Q: How does an antibody grip a surface where greasy phenylalanine and leucine side chains lie among carboxylates and arginines? It has to cover the hydrophobic groups without stranding charges away from water. That is the problem on this KTSC domain-containing protein from Pseudomonadota.

The target is: MGINKGEAFAARDIYIDYDFEEVTYRWDHREQKIYVKFYGDQELTDPVAHDNRLYNEALRFGREITREQYEQGFVRR

The starting Fv is: VH: QVQLVQSGAEVKKPGASVKVSCKAFGYTFTDYFMHWVRQAPGQGLEWVGWIYPNFGATRYAQKFQGRVTMTRDTSISTAYMELSRLRSDDTAVYYCARGDLAGRRPFSSWGQGTMVTVSS VL: DIQMTQSPSSVSASVGDRVTIACQASQYINKYVNWYQQRPGKAPQLLIYKASNLYSGVPSRFSGSGSGTDFTLTINSLQPEDFATYYCQQGYSTPVTFGGGTKLEIK

Backbone model:
Amino acid sequence: MGINKGEAFAARDIYIDYDFEEVTYRWDHREQKIYVKFYGDQELTDPVAHDNRLYNEALRFGREITREQYEQGFVRR
Amino acid sequence: QVQLVQSGAEVKKPGASVKVSCKAFGYTFTDYFMHWVRQAPGQGLEWVGWIYPNFGATRYAQKFQGRVTMTRDTSISTAYMELSRLRSDDTAVYYCARGDLAGRRPFSSWGQGTMVTVSS
Amino acid sequence: DIQMTQSPSSVSASVGDRVTIACQASQYINKYVNWYQQRPGKAPQLLIYKASNLYSGVPSRFSGSGSGTDFTLTINSLQPEDFATYYCQQGYSTPVTFGGGTKLEIK
């Protein structure tokens, strides 16, 4: 089953921080694609499948962050 | 049910490289972090790094940066750890271990270990 | 990096005894400590996760406690099969780090 997206996902980009696994995600609403960025690393070039377990854990237990926070990145801890 | 099966023991000379494999059974290989941990003879456990097989993303302990490469082949549910420019203090048993997402990185399943001996 | 200081480094005890092993983190790690048993010549096995949760199939004589920086593993009514080395491990941050181990010898 695919990712269950709310109205915000259709309307704007969403940035997610899942500090438990030291990973962040970017939803590009125009492309309808998900990208991943681990703490201290650059964003990976290939998109993430919407059914990926780690991404879905981040949706469930993570927090929304700003674009600026995502682009600055987080320090490993 | 979960099982991690590693490649056999290796004897190497200083300066060589070694590549250890870890084949996963009994779970969805791409859903879990795979960690590598080593143990020198008579010593404690030392974390080498992790790979997330779905994305191929990796994280290495600082002392191994530049010498270790972790890869995987998702078609055969197998993780690999390659350590280059070997020296005698790299002699250890190398374990793969599956990291659980719950409980903040418990290693719930371990491979049987691969002895790597580096001697001239 | 978070250092895990484990004590004692070894202990001799008799069958039926209660044994307590301590582990101290160099900084706050909430409850994110895990405990492993390693029998000679074997891979480690998970006993306790998140400080106090007994892993599936582990005998109830094993228990864990603590939070913050100070943690303990307790073995009640020690059995002959408990002869092994025990490790604590923090999962709070990378690099993942382990205590130095406690070798349990049965007299």
């Amino acid at each position: 089953m695919g990712i269950n997206k709310g109205e915000a996902f259709a309307a704007r980009d969403i940035y997610i921080d899942y500090d438990f696994e030291e990973v962040t995600y970017r939803w590009d609403h125009r492309e309808q694609k998900i990208y991943v960025k681990f703490y201290g690393d650059q964003e990976l070039t290939d998109p993430v499948a919407h059914d990926n377990r780690l991404y879905n854990e981040a949706l469930r237990f993570g927090r929304e962050i700003t674009r600026e926070q995502y682009e600055q990145g987080f320090v490993r801890r | 049910q979960v099982q991690l099966v590693q490649s056999g023991a290796e004897v190497k000379k200083p300066g060589a490289s070694v590549k250890v494999s870890c084949k996963a059974f009994g779970y969805t290989f791409t859903d879990y972090f795979m960690h590598w941990v080593r143990q020198a003879p008579g010593q404690g456990l030392e974390w080498v790094g992790w790979i997330y097989p779905n994305f191929g993303a990796t994280r290495y302990a600082q002392k191994f940066q530049g010498r270790v490469t972790m890869t995987r082949d998702t078609s055969i549910s197998t993780a690999y750890m390659e350590l280059s420019r070997l020296r005698s203090d790299d002699t250890a048993v190398y374990y793969c271990a599956r990291g659980d997402l719950a409980g903040r990185r418990p290693f719930s399943s371990w491979g049987q270990g691969t002895m790597v001996t580096v001697s001239s | 990096d978070i250092q895990m200081t484990q004590s004692p480094s070894s202990v001799s005890a008799s069958v039926g005894d209660r044994v307590t092993i301590a582990c101290q983190a160099s900084q706050y790690i909430n409850k994110y400590v895990n405990w492993y048993q390693q029998r000679p010549g074997k891979a480690p096995q998970l006993l306790i996760y998140k400080a106090s949760n007994l892993y599936s199939g582990v005998p109830s004589r094993f228990s864990g406690s603590g939070s913050g920086t100070d943690f303990t593993l307790t073995i009640n009514s020690l059995q002959p099969e408990d002869f092994a080395t025990y490790y604590c491990q923090q999962g709070y941050s990378t690099p993942v780090t382990f205590g130095g181990g406690t070798k349990l010898e049965i007299k």

A: The structures and outcomes here all come from computation, so they are plausible but untested. Binder residues are marked VH or VL and numbered sequentially along each chain.

Q: What does VL Ser93 to Asp do in CDR-L3?

A: It is predicted to bind worse, so serine stays. Serine rests against target Arg77. Aspartate adds a salt bridge there but also sits near target Glu22, and that repulsion may outweigh the gain.

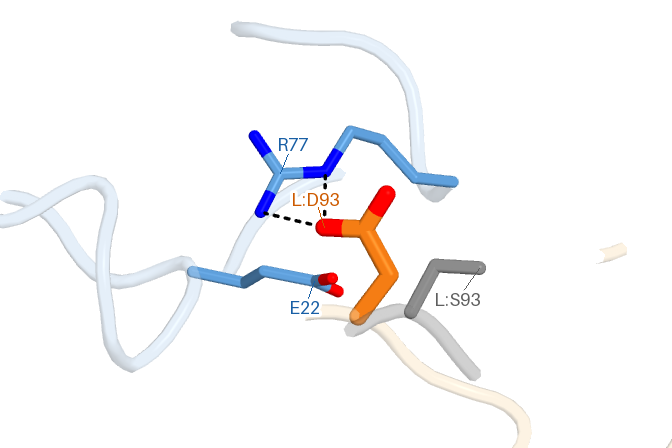
VL Ser93 to Asp beside target Glu22 and Arg77, with the old side chain gray, the new one orange and target residues blue. The close-ups each come from a single predicted structure, whose polar contacts are dashed; only those that persist from model to model count as bonds in the text.

Q: And VH Leu101 to Gly, in CDR-H3?

A: It comes out far ahead in the prediction and becomes the best design so far. Leucine lies against target Glu21 and Arg53, whereas glycine only grazes Glu21. However, the VH Ala102 backbone now hydrogen bonds to that glutamate, and VH Arg105 meets target Phe20. Removing bulk probably lets the loop settle closer.

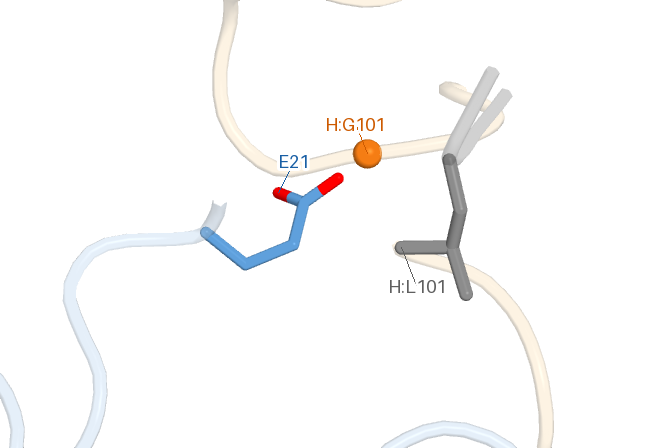
VH Leu101 to Gly near target Glu21, with the old binder overlaid on the new pose.

Q: Building on that, what about VH Tyr32 to Glu with VH Asn54 to Leu?

A: Predicted binding is greatly reduced. In CDR-H1, glutamate swaps ring packing against target Arg53 for a salt bridge, while in CDR-H2, leucine makes fuller contact with target Asn52. Elsewhere, the backbone bond to target Glu21 disappears. Neither substitution can be blamed alone.

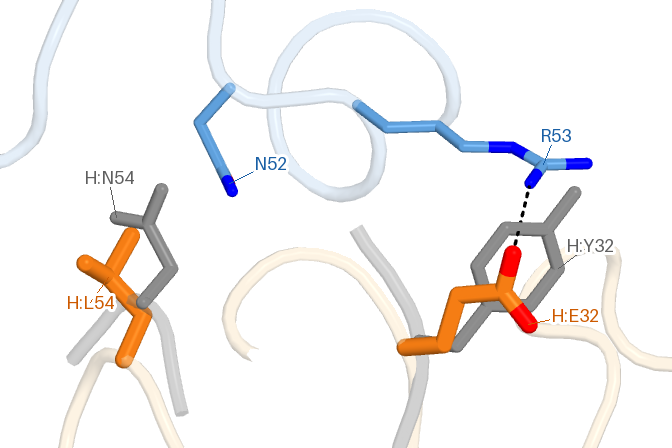
VH Tyr32 to Glu and Asn54 to Leu, with target Asn52 and Arg53.

Q: What happens with VH Phe55 to Leu, in CDR-H2?

A: Predicted binding is essentially unchanged, and phenylalanine is kept. Its ring spans target Val36, Phe38, Leu44, Val48 and Asn52, while leucine reaches Leu44 and Asp46. VH Tyr52 picks up contact with target Phe38, which may compensate.

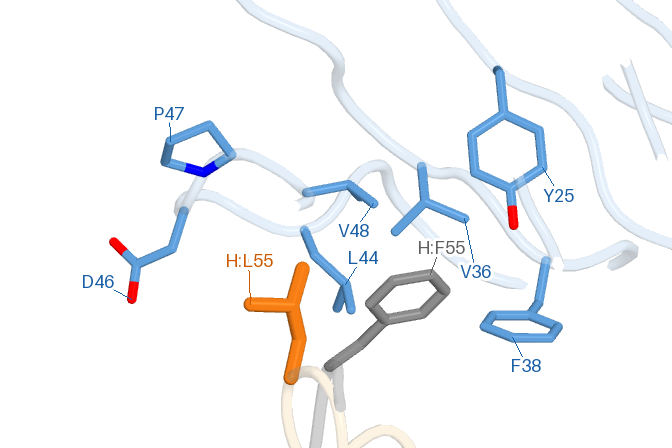
VH Phe55 to Leu among target Val36, Phe38, Leu44, Asp46 and Val48.

Q: In the same loop, how do VH Tyr52 to Ser and Ala57 to Ser fare together?

A: This variant is much less likely to bind, by the model. Tyrosine normally hydrogen bonds to target Asn52 and leans on Leu54, and alanine touches target Phe38. The variant cannot be placed reliably, so its contacts are unknown.

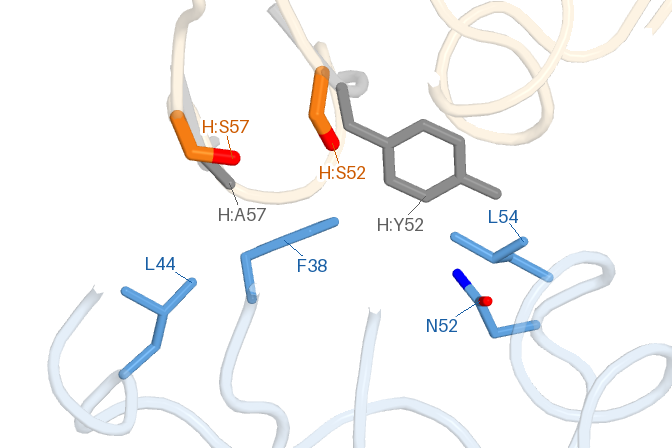
VH Tyr52 to Ser and Ala57 to Ser, with target Phe38, Leu44, Asn52 and Leu54.

Q: What about VL Tyr32 to Arg, in CDR-L1?

A: The predicted effect is negative. Both side chains contact target Phe20, and VH Arg104 even gains a salt bridge to target Glu22, so the contacts do not explain the decline.

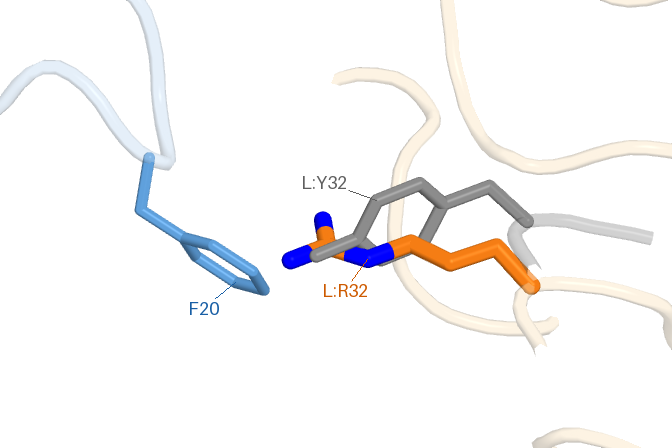
VL Tyr32 to Arg beside target Phe20.

Q: Suppose CDR-H1 takes VH Asp31 to Ser, Tyr32 to Val and Phe33 to Asn?

A: That comes out far behind in the prediction, with no dependable pose. The original aspartate and tyrosine hold target Arg53, and the phenylalanine covers target Phe38 and Leu54. Smaller side chains may leave both areas poorly covered, though their separate effects are unknown.

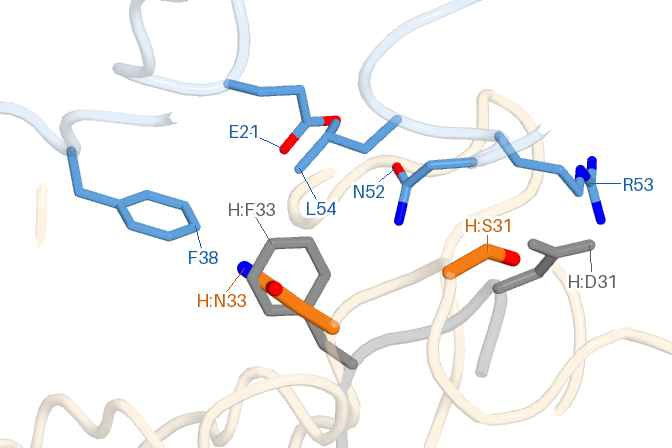
VH Asp31 to Ser and Phe33 to Asn, with target Phe38, Arg53 and Leu54.

Q: And VH Phe33 to Tyr with VH Ala102 to Gly?

A: Predicted binding is improved, making this the best design so far. Tyrosine keeps the ring against target Phe38 and Leu54 and adds a hydrogen bond to Glu21, while glycine preserves the CDR-H3 backbone bond to that glutamate. A hydroxyl plausibly suits this border between hydrophobic and charged surface, but either substitution could contribute.

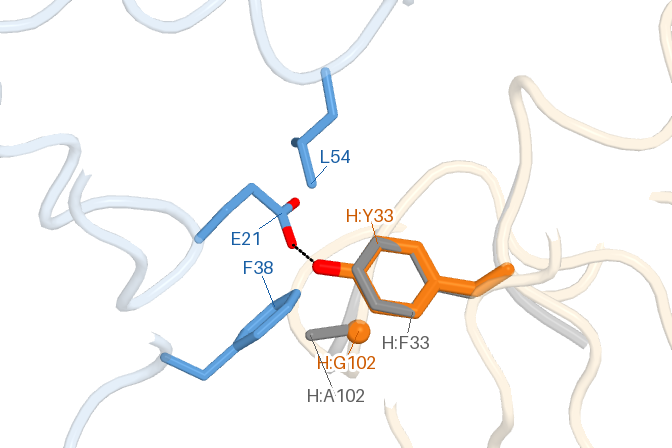
VH Phe33 to Tyr and Ala102 to Gly, with target Glu21, Phe38 and Leu54.

Q: From there, what do VH Trp50 to Met and Arg105 to Trp do?

A: The variant is predicted to bind much worse, and its placement is uncertain. It gives up a CDR-H2 ring against target Phe38, plus a CDR-H3 arginine that lies along target Phe20 and forms salt bridges with Glu21 and Glu57. Either loss could matter.

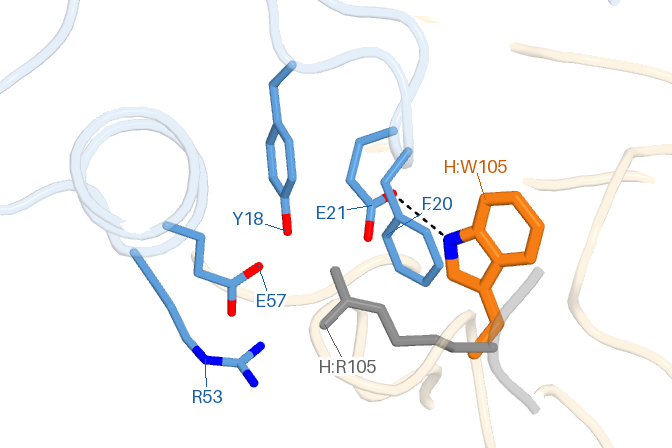
VH Arg105 to Trp, with target Phe20, Glu21, Arg53 and Glu57.

Q: How about VH Tyr32 to Phe, Gly101 to Ala and Arg105 to His?

A: The predicted effect is strongly negative. Phenylalanine still meets target Arg53, and alanine only brushes the surface. Histidine, shorter than arginine and mostly neutral, loses the salt bridges to target Glu21 and Glu57. That may be the cost, although CDR-H1 hydrogen bonds to target Asn52 and Arg53 also vanish.

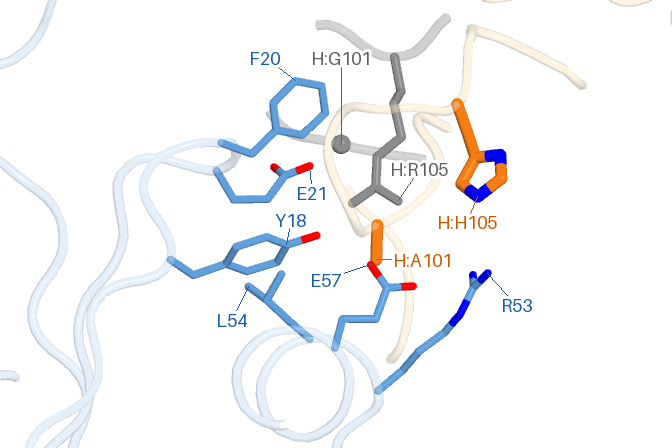
VH Arg105 to His and Gly101 to Ala, with target Glu21, Arg53, Leu54 and Glu57.

Q: What follows from VH Phe55 to Trp, VH Arg59 to Gly and VL Tyr32 to Trp?

A: Binding becomes far less likely, by the model, and no trustworthy arrangement emerges. Glycine cannot replace the arginine's salt bridge to target Asp41 or its hydrogen bond to the target Tyr39 backbone. The larger rings might also crowd target Phe38 and Phe20.

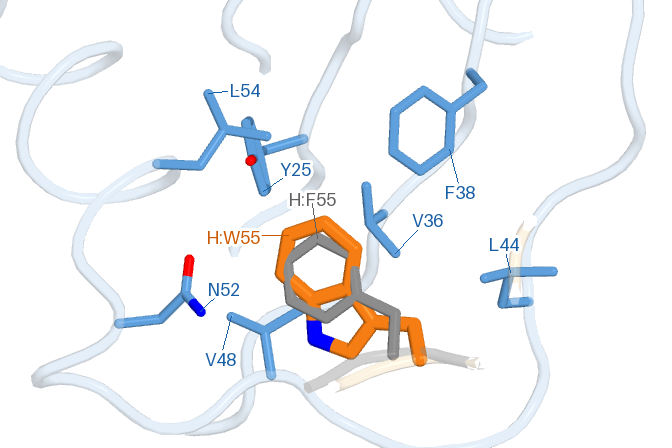
VH Phe55 to Trp among target Tyr25, Val36, Phe38, Val48 and Asn52.

Q: And VH Tyr32 to Phe with VH Arg105 to Ile?

A: Predicted binding is sharply reduced. Phenylalanine retains contact with target Arg53 and isoleucine with target Phe20, but the glutamate salt bridges and the same CDR-H1 hydrogen bonds go again. Lost charge is a reasonable suspect, yet the histidine variant also carries VH Phe32, so the causes remain entangled.

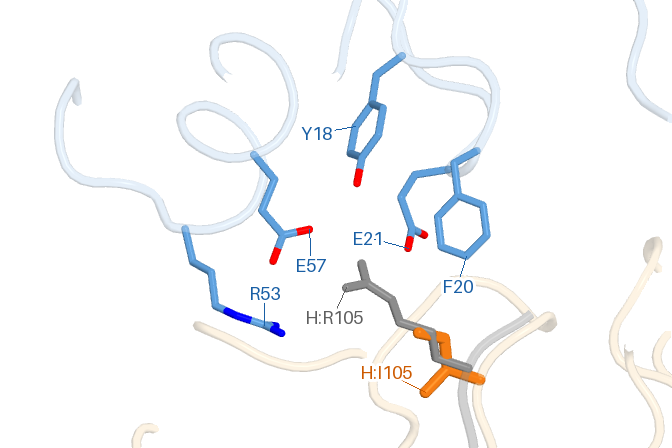
VH Arg105 to Ile, with target Phe20, Glu21 and Glu57.

Q: What if VH Tyr52 to Arg is paired with VL Ser93 to Arg?

A: The pair falls far behind in the prediction, without a reliable pose. The ring serving target Asn52 and Leu54 is gone, and a positive charge replaces the serine beside target Arg77. Poorer packing and repulsion are both possible.

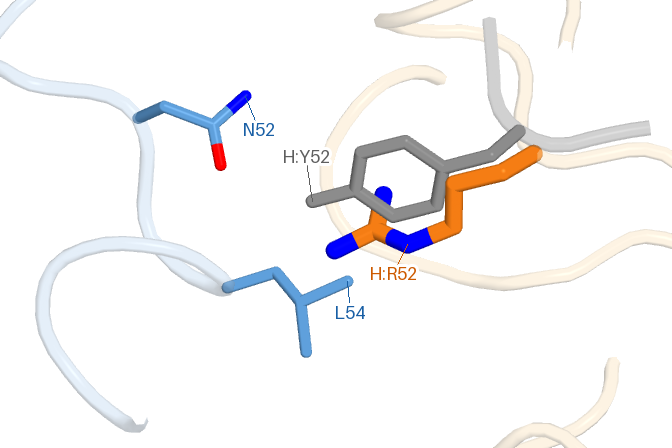
VH Tyr52 to Arg near target Asn52 and Leu54.

Q: What does VH Tyr52 to Ser do alone?

A: It is predicted to bind far worse. Serine makes only glancing contact with target Phe38, losing tyrosine's hydrogen bond to target Asn52 and its packing there and on Leu54. VH Asp31 and Asn54 also lose contacts with that asparagine, suggesting that the ring helps organize its neighbors.

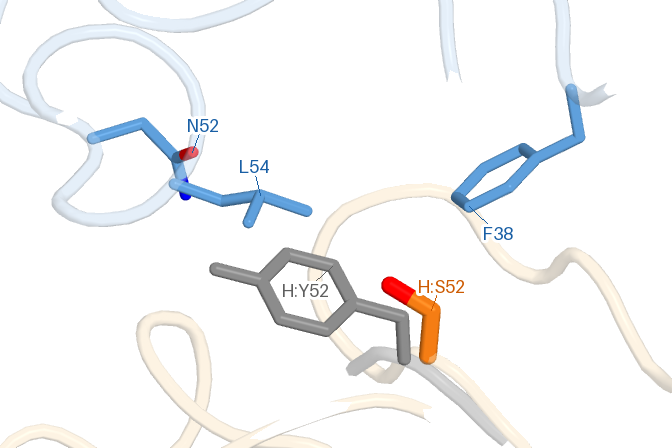
VH Tyr52 to Ser, with target Phe38, Asn52 and Leu54.

Q: How do VH Asn54 to Asp, Asp100 to Glu and Arg104 to Lys fare?

A: The predicted effect is positive, and all three are carried forward. Aspartate turns simple contact with target Asn52 into a hydrogen bond. In CDR-H3, lysine stays against target Phe20 and bonds to its backbone, and it no longer presses on target Arg77, though the charges remain close. VH position 100 loses its backbone bond to target Arg53. With gains and losses mixed, the credit belongs to the set.

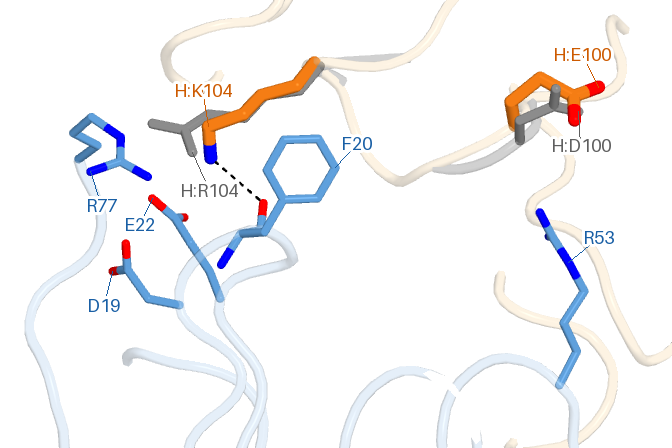
VH Arg104 to Lys and Asp100 to Glu, with target Phe20, Arg53 and Arg77.

Q: On that background, what about VH Tyr52 to Met and Lys104 to Trp?

A: This variant is much less likely to bind, by the model, and its contacts cannot be assigned. Methionine lacks the hydroxyl that bonds to target Asn52, and tryptophan lacks the flexible amine that reaches the target Phe20 backbone. Both could contribute.

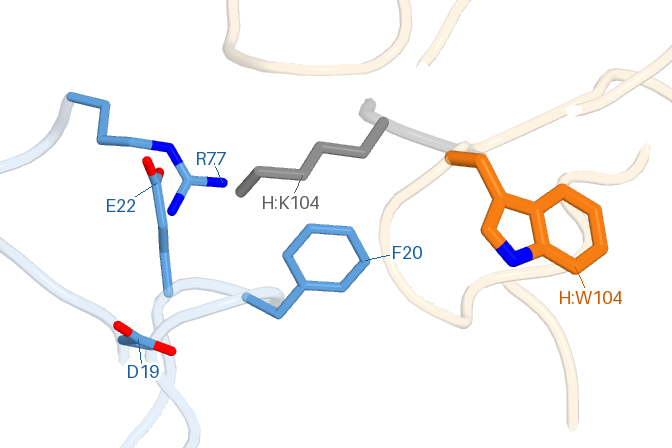
VH Lys104 to Trp, with target Asp19, Phe20, Glu22 and Arg77.

Q: Which design is best overall?

A: The one combining VH Phe33 to Tyr, Asn54 to Asp, Asp100 to Glu, Leu101 to Gly, Ala102 to Gly and Arg104 to Lys, with VL unchanged. It is predicted to bind far better than the start, with a confidently modelled interface.

Its sequence is: VH: QVQLVQSGAEVKKPGASVKVSCKAFGYTFTDYYMHWVRQAPGQGLEWVGWIYPDFGATRYAQKFQGRVTMTRDTSISTAYMELSRLRSDDTAVYYCARGEGGGKRPFSSWGQGTMVTVSS VL: DIQMTQSPSSVSASVGDRVTIACQASQYINKYVNWYQQRPGKAPQLLIYKASNLYSGVPSRFSGSGSGTDFTLTINSLQPEDFATYYCQQGYSTPVTFGGGTKLEIK

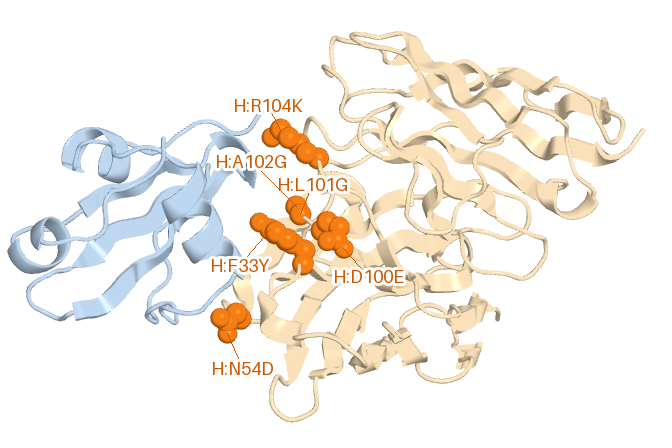
The whole final complex, with the target pale blue, the binder pale orange and side chains that differ from the start as orange spheres.

Q: So what does this target want from a binder?

A: The predictions favor aromatic cover over target Phe38 and Leu54, with hydroxyls reaching the polar rim. VH Tyr52, bonding to target Asn52, is the clearest case. VH Tyr33 and Trp50 add to that cover, while VH position 55 accepts phenylalanine or leucine. VH Asp31 and Tyr32 hold target Arg53, and VL Tyr32 is preferred over arginine against target Phe20.

Around target Glu21, they favor glycine at VH position 101, apparently so that the neighboring backbone can approach. They also favor VH Arg105 facing target Glu21 and Glu57, VH Arg59 facing target Asp41, and hydrogen bonds from VH Asp54 and Lys104, though that evidence comes from combined substitutions.

They disfavor bulk at VH position 101, stripping the rings from VH positions 32, 33 and 52, and adding a charge for one partner when a like charge lies next door, as with VL Asp93.